# Nanobody substitutions against a peflin-like protein from Rhipicephalus

Target, the Rhipicephalus peflin-like protein: MDSRVVEEFIRRVGQRRTHPPIYLRTAALVLEFCTIRGATDCDDLLNMGCQAIQYWASVFQEFDLDRSGFVSNRGLEAALRECGYPVTGDLLACLCGVYSKDGRVFVDVFVKVCAVVGSVCP

Starting nanobody, numbered sequentially along the chain: QVQLVESGGGLVQAGGSLRLSCAASGFTTTRLVVYWYRQAPGKEREWVAAINVRTGETRYADSVKGRFTISRDNAKNTVYLQMNSLKPEDTAVYYCNVNAIDYDGISYDYWGQGTQVTVSA

Predicted starting complex, target first:
Amino acid sequence: MDSRVVEEFIRRVGQRRTHPPIYLRTAALVLEFCTIRGATDCDDLLNMGCQAIQYWASVFQEFDLDRSGFVSNRGLEAALRECGYPVTGDLLACLCGVYSKDGRVFVDVFVKVCAVVGSVCP
Amino acid sequence: QVQLVESGGGLVQAGGSLRLSCAASGFTTTRLVVYWYRQAPGKEREWVAAINVRTGETRYADSVKGRFTISRDNAKNTVYLQMNSLKPEDTAVYYCNVNAIDYDGISYDYWGQGTQVTVSA
Repeated sequence: MDSRVVEEFIRRVGQRRTHPPIYLRTAALVLEFCTIRGATDCDDLLNMGCQAIQYWASVFQEFDLDRSGFVSNRGLEAALRECGYPVTGDLLACLCGVYSKDGRVFVDVFVKVCAVVGSVCP
Repeated sequence: QVQLVESGGGLVQAGGSLRLSCAASGFTTTRLVVYWYRQAPGKEREWVAAINVRTGETRYADSVKGRFTISRDNAKNTVYLQMNSLKPEDTAVYYCNVNAIDYDGISYDYWGQGTQVTVSA
């Protein structure tokens, strides 16, 4: 992935709200997800990436009723199911072990998890 | 056009009840969490309760648990806040609030005009 495309994507995401910008690795994972899902040129890739973050953020918001910026491990499972990623059992435990901090999954991490899981779920 | 309109406020004696309504229209998505906030004179706006209108899941601030109940009527696009066992410290302007991501990808924070609740001793 061209680093200029990743940097332009980060810039576009940051323009849409006052939320913290996504990290470089998260941005790369989202754009890889979009490529797997059939993005064909730079504009298509950037637009699809922004739409994916928009969708995942809207789902996260539904499960972050306290507006805390994080969900619990149970909230992560529920939010992934809502996105169409029915992770269970050992996979969910692994995702929580890698990504959860003290039982908390922050929105930027949720986006990363969705990009990773969505890349391997048809 | 997006609109949130609160109603049902008024004057009530301590121990009494009121039901507030929040009528919502013009939203392009059903993925909404509706919040109630309140603001007493000279104080910061504080969160009271939330409901996910799609799933029915609710949350409450500790100060109102057991006394307030948030509910929905999706056919009417209306959320209710049933306030029981009211105390003078519940006196405030009550606001409903939605944060929604529009199809342009931008997050918007929508507020109603507020409804006054006054609880006399």

All structures, and the direction of every change in binding, are computed predictions that no measurement has confirmed.

## CDR1 and CDR2 opposite the target's Glu62, Leu65 and Glu82

V33I lengthens a CDR1 valine that rests against the target's Glu62 and Leu65. The mutant is predicted to bind about as well as the starting design, which remains the incumbent. Ile33 keeps both contacts and also reaches the target's Gln61. Elsewhere the binder's Arg31 gains packing on the target's Ser58, while its Asn52 loses a hydrogen bond to the backbone of Glu62. The site appears to have room for an extra carbon, with gains and losses roughly cancelling.

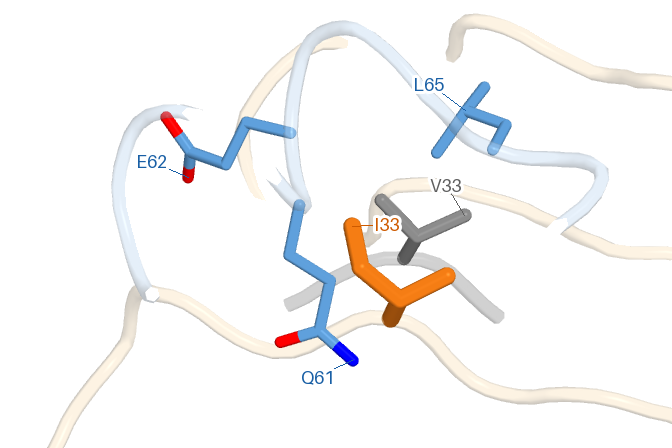
V33I beside the target's Gln61, Glu62 and Leu65, with the old side chain in gray, the new one in orange and target residues in blue. Throughout, dashed lines are the polar contacts of just the one model drawn; the text counts only contacts that most of the models share.

T58H replaces a CDR2 threonine that only grazes the target's Leu65. The calculation has no clear preference, and the threonine stays. His58 makes the same marginal contact, which suggests that the position lies too far out on the rim for a larger ring to find anything to grip.

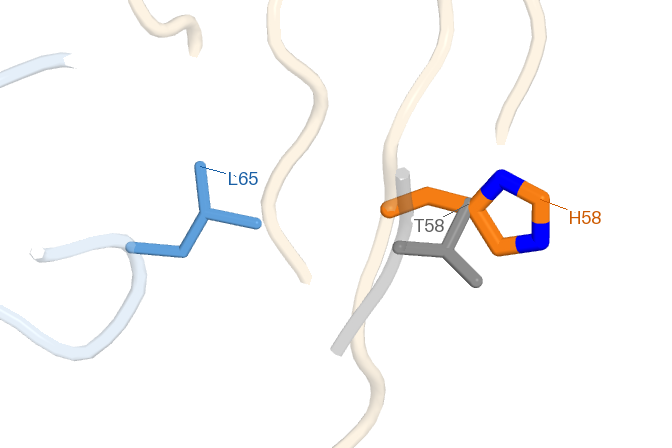
T58H near the target's Leu65.

R31G removes the side chain of a CDR1 arginine that packs against the target's Glu62 and Glu82 and forms salt bridges with both. This substitution is predicted to weaken binding and is not kept. The model finds no reliable placement for the mutant, so its contacts are unknown. The likely cost is the loss of a positive charge that spans two acidic side chains on the target's helices, and glycine may also loosen the loop.

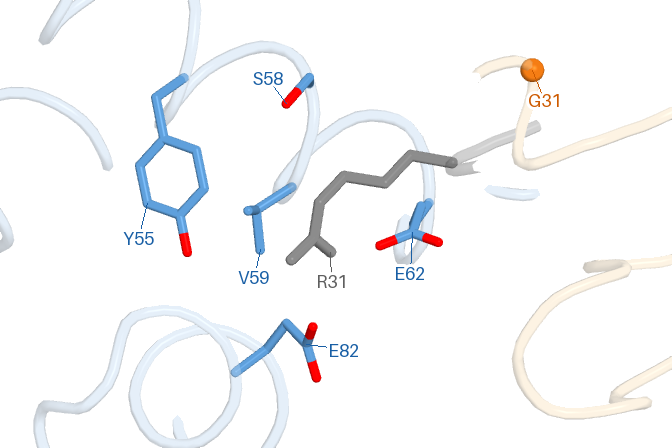
R31G laid onto the earlier design's pose, with the target's Tyr55, Ser58, Val59, Glu62 and Glu82.

R31D puts a short acidic residue in place of the same arginine and its salt bridges to Glu62 and Glu82. By the model, the mutant is less likely to bind than the incumbent, and it too lacks a dependable pose. Aspartate cannot pair with the target's glutamates and would be expected to repel them. Since glycine is also disfavored, however, the missing arginine may be explanation enough.

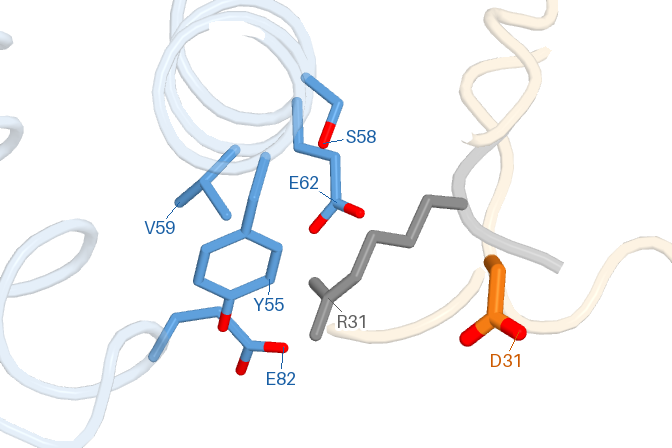
R31D among the target's Tyr55, Ser58, Val59, Glu62 and Glu82.

R31H offers the two target glutamates an imidazole ring instead of the arginine that bridges them. It is disfavored by the calculation, so Arg31 is retained. The docking is again uncertain. Histidine is shorter than arginine and mostly uncharged at neutral pH, and the three results together suggest that this position needs reach and a stable positive charge.

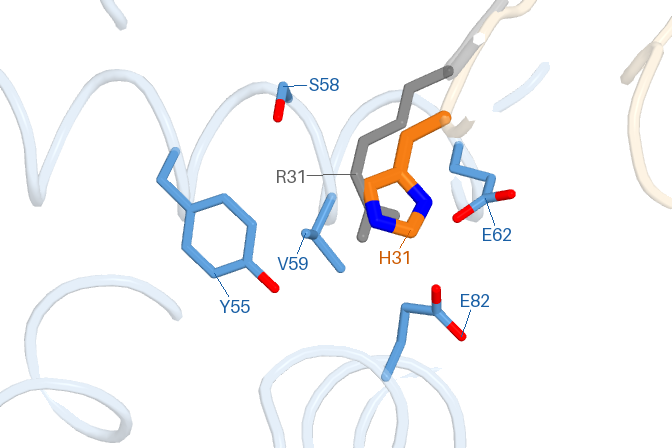
R31H with the target's Tyr55, Ser58, Val59, Glu62 and Glu82.

## The CDR3 loop and the CDR2 contact with the target's Glu62

G105N adds a side chain to a CDR3 glycine that lies just within reach of the target's Arg16 and Gln54. The mutant is predicted to bind better and becomes the incumbent. Asn105 forms a hydrogen bond to Arg16 through its own backbone. The binder also gains packing of Arg31 on the target's Val59, along with packing of Val33 and a hydrogen bond from Tyr35, both to the target's Gln61. It loses the hydrogen bonds from Asn52 to the Glu62 backbone and from Asn99 to Gln61, as well as the packing of Ile101 on the target's Ser58.

Because the new bond at position 105 uses the main chain, the benefit may come from loop shape. Asparagine tolerates many of the turn conformations that glycine adopts, while being less flexible.

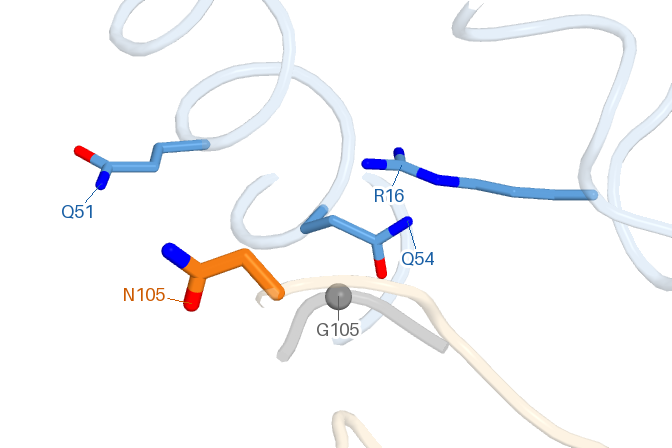
G105N with the target's Arg16, Gln51 and Gln54.

N52D turns a CDR2 amide into a carboxylate. In the incumbent, Asn52 packs against the target's Glu62 and is hydrogen-bonded to it. The substitution is predicted to weaken binding sharply and is discarded. No trustworthy complex emerges, but the chemistry suggests a cause. Aspartate is almost the same size as asparagine, yet it gives up the hydrogen-bond donor and sets a negative charge directly beside the glutamate.

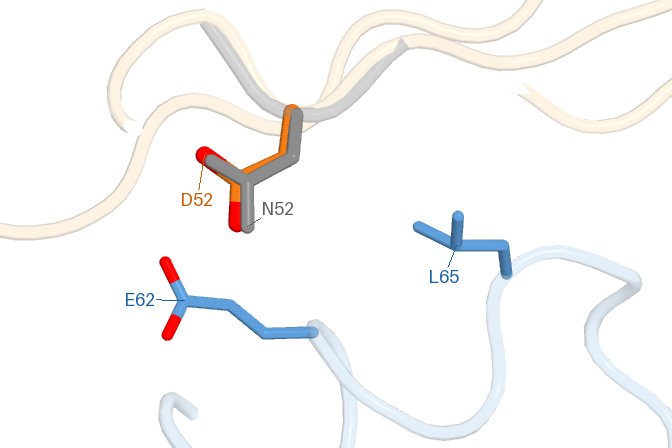
N52D laid onto the earlier design's pose, next to the target's Glu62 and Leu65.

S107N enlarges a CDR3 serine that brushes the target's Thr18, His19 and Gln54. The mutant is level with the incumbent by the score, and the serine stays. Asn107 makes no consistent contact with the target. The binder also loses the Tyr35 hydrogen bond to Gln61 and the packing of Asn99 on Thr18, so these contacts probably contribute little.

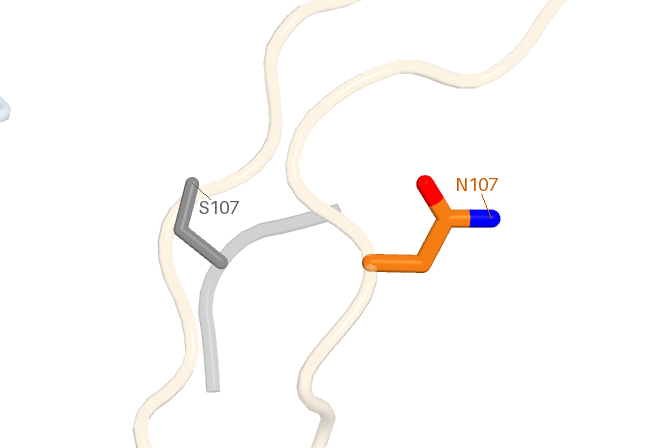
S107N, with the old binder laid onto the new pose and no target residue close enough to be drawn.

## The target's Gln61 to Arg67 segment

E57M exchanges a CDR2 glutamate, packed against the target's Leu65, for a flexible nonpolar side chain. The calculation favors this mutant by a wide margin, and it becomes the incumbent, carrying G105N/E57M. The nanobody shifts on the target, and Met57 packs against the target's Phe63. In the new pose the binder's Thr55 also meets Phe63, its Arg59 packs on the target's Asp66, and its Asn52 regains the hydrogen bond to the Glu62 backbone. Arg31 gives up its contact with the target's Val59 and its salt bridge to Glu82, and Val33 no longer touches Gln61.

Two effects plausibly combine. Methionine suits the hydrophobic surface of Phe63 and Leu65, and removing the glutamate takes a negative charge away from a segment that already holds Glu62, Asp64 and Asp66. This single mutant cannot separate them.

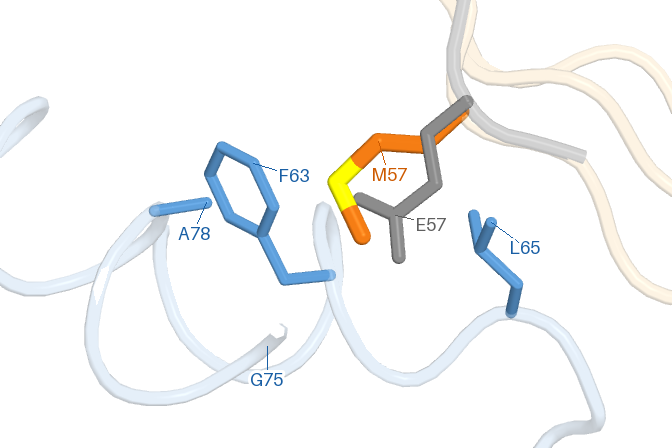
E57M, with the old binder laid onto the new pose, beside the target's Phe63, Leu65, Gly75 and Ala78.

Y35E replaces a CDR1 tyrosine that packs on the target's Arg67 and forms a hydrogen bond with it. The mutant is much less likely to bind, by the model, and Tyr35 is kept. It has no well-defined binding mode. Although a glutamate could in principle pair with Arg67, it would also sit close to the target's Asp64 in a largely acidic segment. A partly buried negative charge there is a plausible cause, though the contacts cannot establish it.

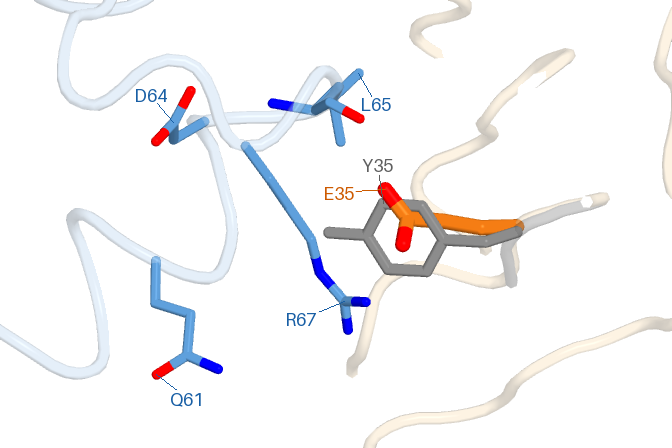
Y35E laid onto the earlier design's pose, with the target's Gln61, Asp64, Leu65 and Arg67.

N99L places a nonpolar residue of similar size where a CDR3 asparagine forms a hydrogen bond with the target's Gln61. This is predicted to strengthen binding, and the incumbent becomes G105N/E57M/N99L. Leu99 packs against Gln61, while the binder's Val33 loses its contact with Leu65. A hydrogen bond between two amides often gains little over the bonds each could make with water, so covering the glutamine's methylene groups with leucine may be worth more.

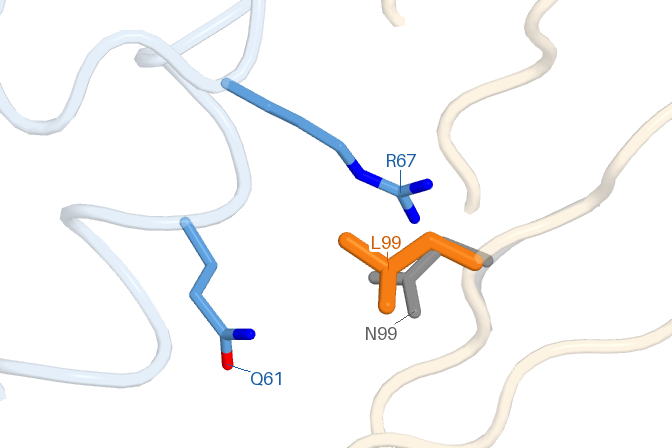
N99L with the target's Gln61 and Arg67.

T58E introduces a negative charge at the CDR2 threonine that still only skims the target's Leu65. Predicted binding is essentially unchanged, and the substitution is not adopted. Glu58 is just as peripheral, and the binder's Tyr35 picks up a hydrogen bond to Arg67 with no evident benefit. As with histidine, the side chain probably faces solvent, which would explain why an acid is tolerated here but not at positions 35 and 52.

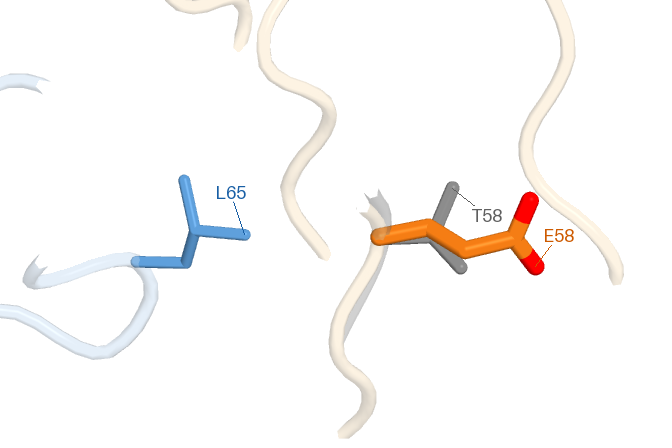
T58E near the target's Leu65.

S107A removes the hydroxyl of the CDR3 serine, which in the current pose is hydrogen-bonded to the target's Gln61. The calculation neither favors nor disfavors the mutant, so the incumbent stands. Ala107 makes only faint contact with Gln61, and Tyr35 again gains a hydrogen bond to Arg67. Either that bond compensates or the serine's bond is worth little. The equally neutral result with asparagine points to an undemanding position.

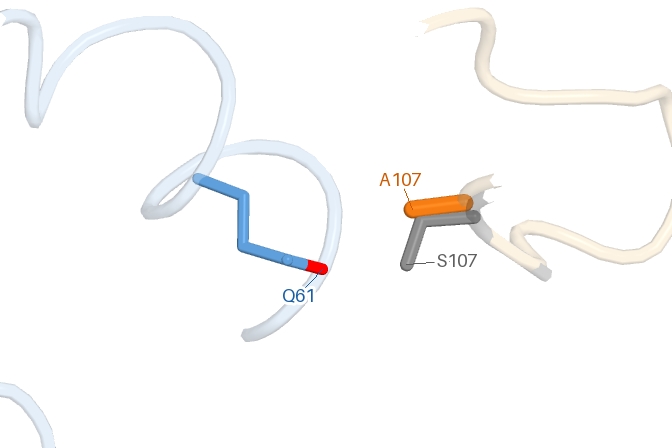
S107A beside the target's Gln61.

## Loop tips and flanking contacts

R54P substitutes proline for a CDR2 arginine that forms salt bridges with the target's Glu62 and Glu82. The mutant is about as likely to bind as the incumbent, by the model, and the arginine stays. Pro54 has no persistent target contact, while the binder's Asn52 gains packing on Phe63. The contacts do not fully explain why losing these salt bridges costs so little. They may be exposed to solvent, and Arg31 is still available to pair with Glu62.

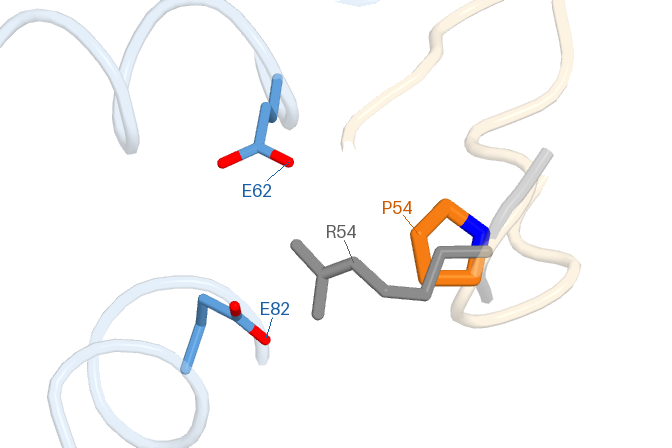
R54P with the target's Glu62 and Glu82.

D104Y swaps a CDR3 aspartate, in slight contact with the target's Gln54, for a large aromatic residue. The two designs are comparable by the score, and Asp104 is retained. Tyr104 comes no nearer to a real contact with Gln54. Neither the charge nor the ring seems to matter at a position with so little target surface nearby.

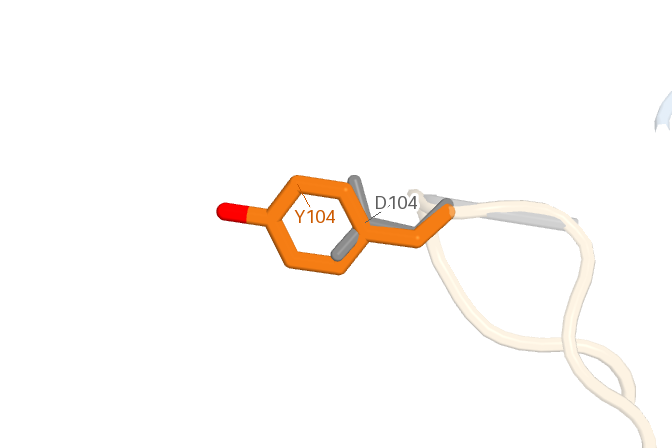
D104Y, with no target residue close enough to be drawn.

Y35K puts a lysine in place of the CDR1 tyrosine, which now packs on the target's Leu65 and Arg67. The mutant is predicted to bind neither better nor worse, and the tyrosine remains. Lys35 brings its positive charge close to that of Arg67. The binder's Tyr37 and Asn97 both lose their hydrogen bonds to that arginine, while Val33 regains packing on Leu65.

These contacts alone would suggest a penalty, so the acidic residues around Arg67 may be offsetting the repulsion. That reading also fits the large predicted loss with glutamate, although Y35E was tested before N99L was added. The aromatic ring itself appears dispensable.

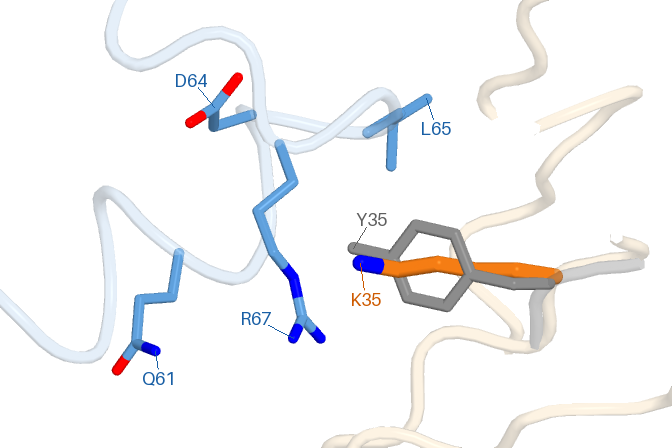
Y35K with the target's Gln61, Asp64, Leu65 and Arg67.

T55S trims a methyl group from a CDR2 threonine that lies against the target's Phe63. The calculation shows no real difference, and the incumbent is unchanged. Ser55 still packs on Phe63, the binder's Asn52 joins it there, and Met57 reaches the target's Gly75. With the phenylalanine still covered, the methyl group appears unnecessary.

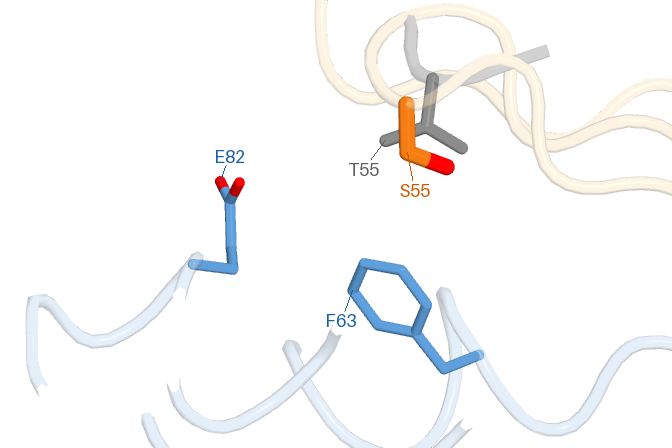
T55S with the target's Phe63 and Glu82.

## The resulting interface

The best design is G105N/E57M/N99L, which is predicted to bind far better than the starting nanobody and has a confidently modelled interface.

Its sequence: QVQLVESGGGLVQAGGSLRLSCAASGFTTTRLVVYWYRQAPGKEREWVAAINVRTGMTRYADSVKGRFTISRDNAKNTVYLQMNSLKPEDTAVYYCNVLAIDYDNISYDYWGQGTQVTVSA

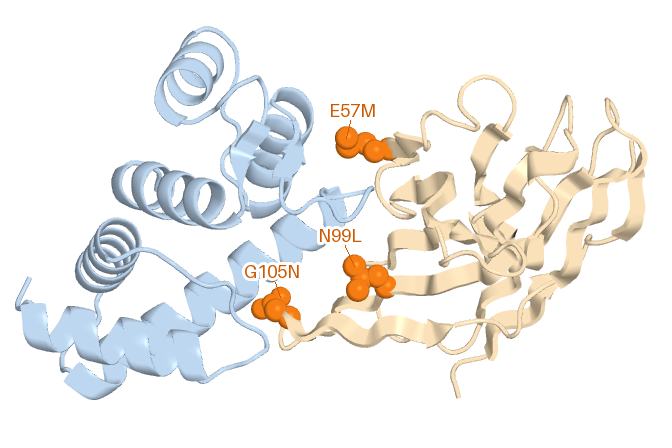
The whole final complex, with the target in pale blue, the binder in pale orange and the side chains that differ from the start as orange spheres.

The predictions favor a binder that meets the target's Glu62 with positive charge and a hydrogen-bond donor. Arg31 supplies the salt bridge, and glycine, aspartate and histidine are all inferior there in the starting design. Asn52 bonds to the Glu62 backbone and is strongly preferred over aspartate. The binder's Arg54 also pairs with Glu62 and Glu82, but proline can replace it at no clear predicted cost.

Nonpolar side chains are favored next to this charged site. Met57, which brings the largest predicted gain, covers the target's Phe63 and Leu65, and Leu99 packs on its Gln61. In CDR3, asparagine is preferred to glycine at position 105, where it ends up against the target's Gln54 and Tyr55. The binder's Tyr35, Tyr37, Asn97 and Asp109 surround the target's Arg67, and its Arg59 pairs with Asp66. Of these five binder residues only Tyr35 is tested, and lysine serves about as well.

Above all, the predictions argue against acidic side chains at binder positions 31, 35, 52 and 57, which face the target's acidic Glu62 to Asp66 stretch. The substitutions tried at positions 33, 55, 58, 104 and 107 make little difference. The calculation favors keeping Arg31 and Asn52 at Glu62, with hydrophobic cover for Gln61, Phe63 and Leu65.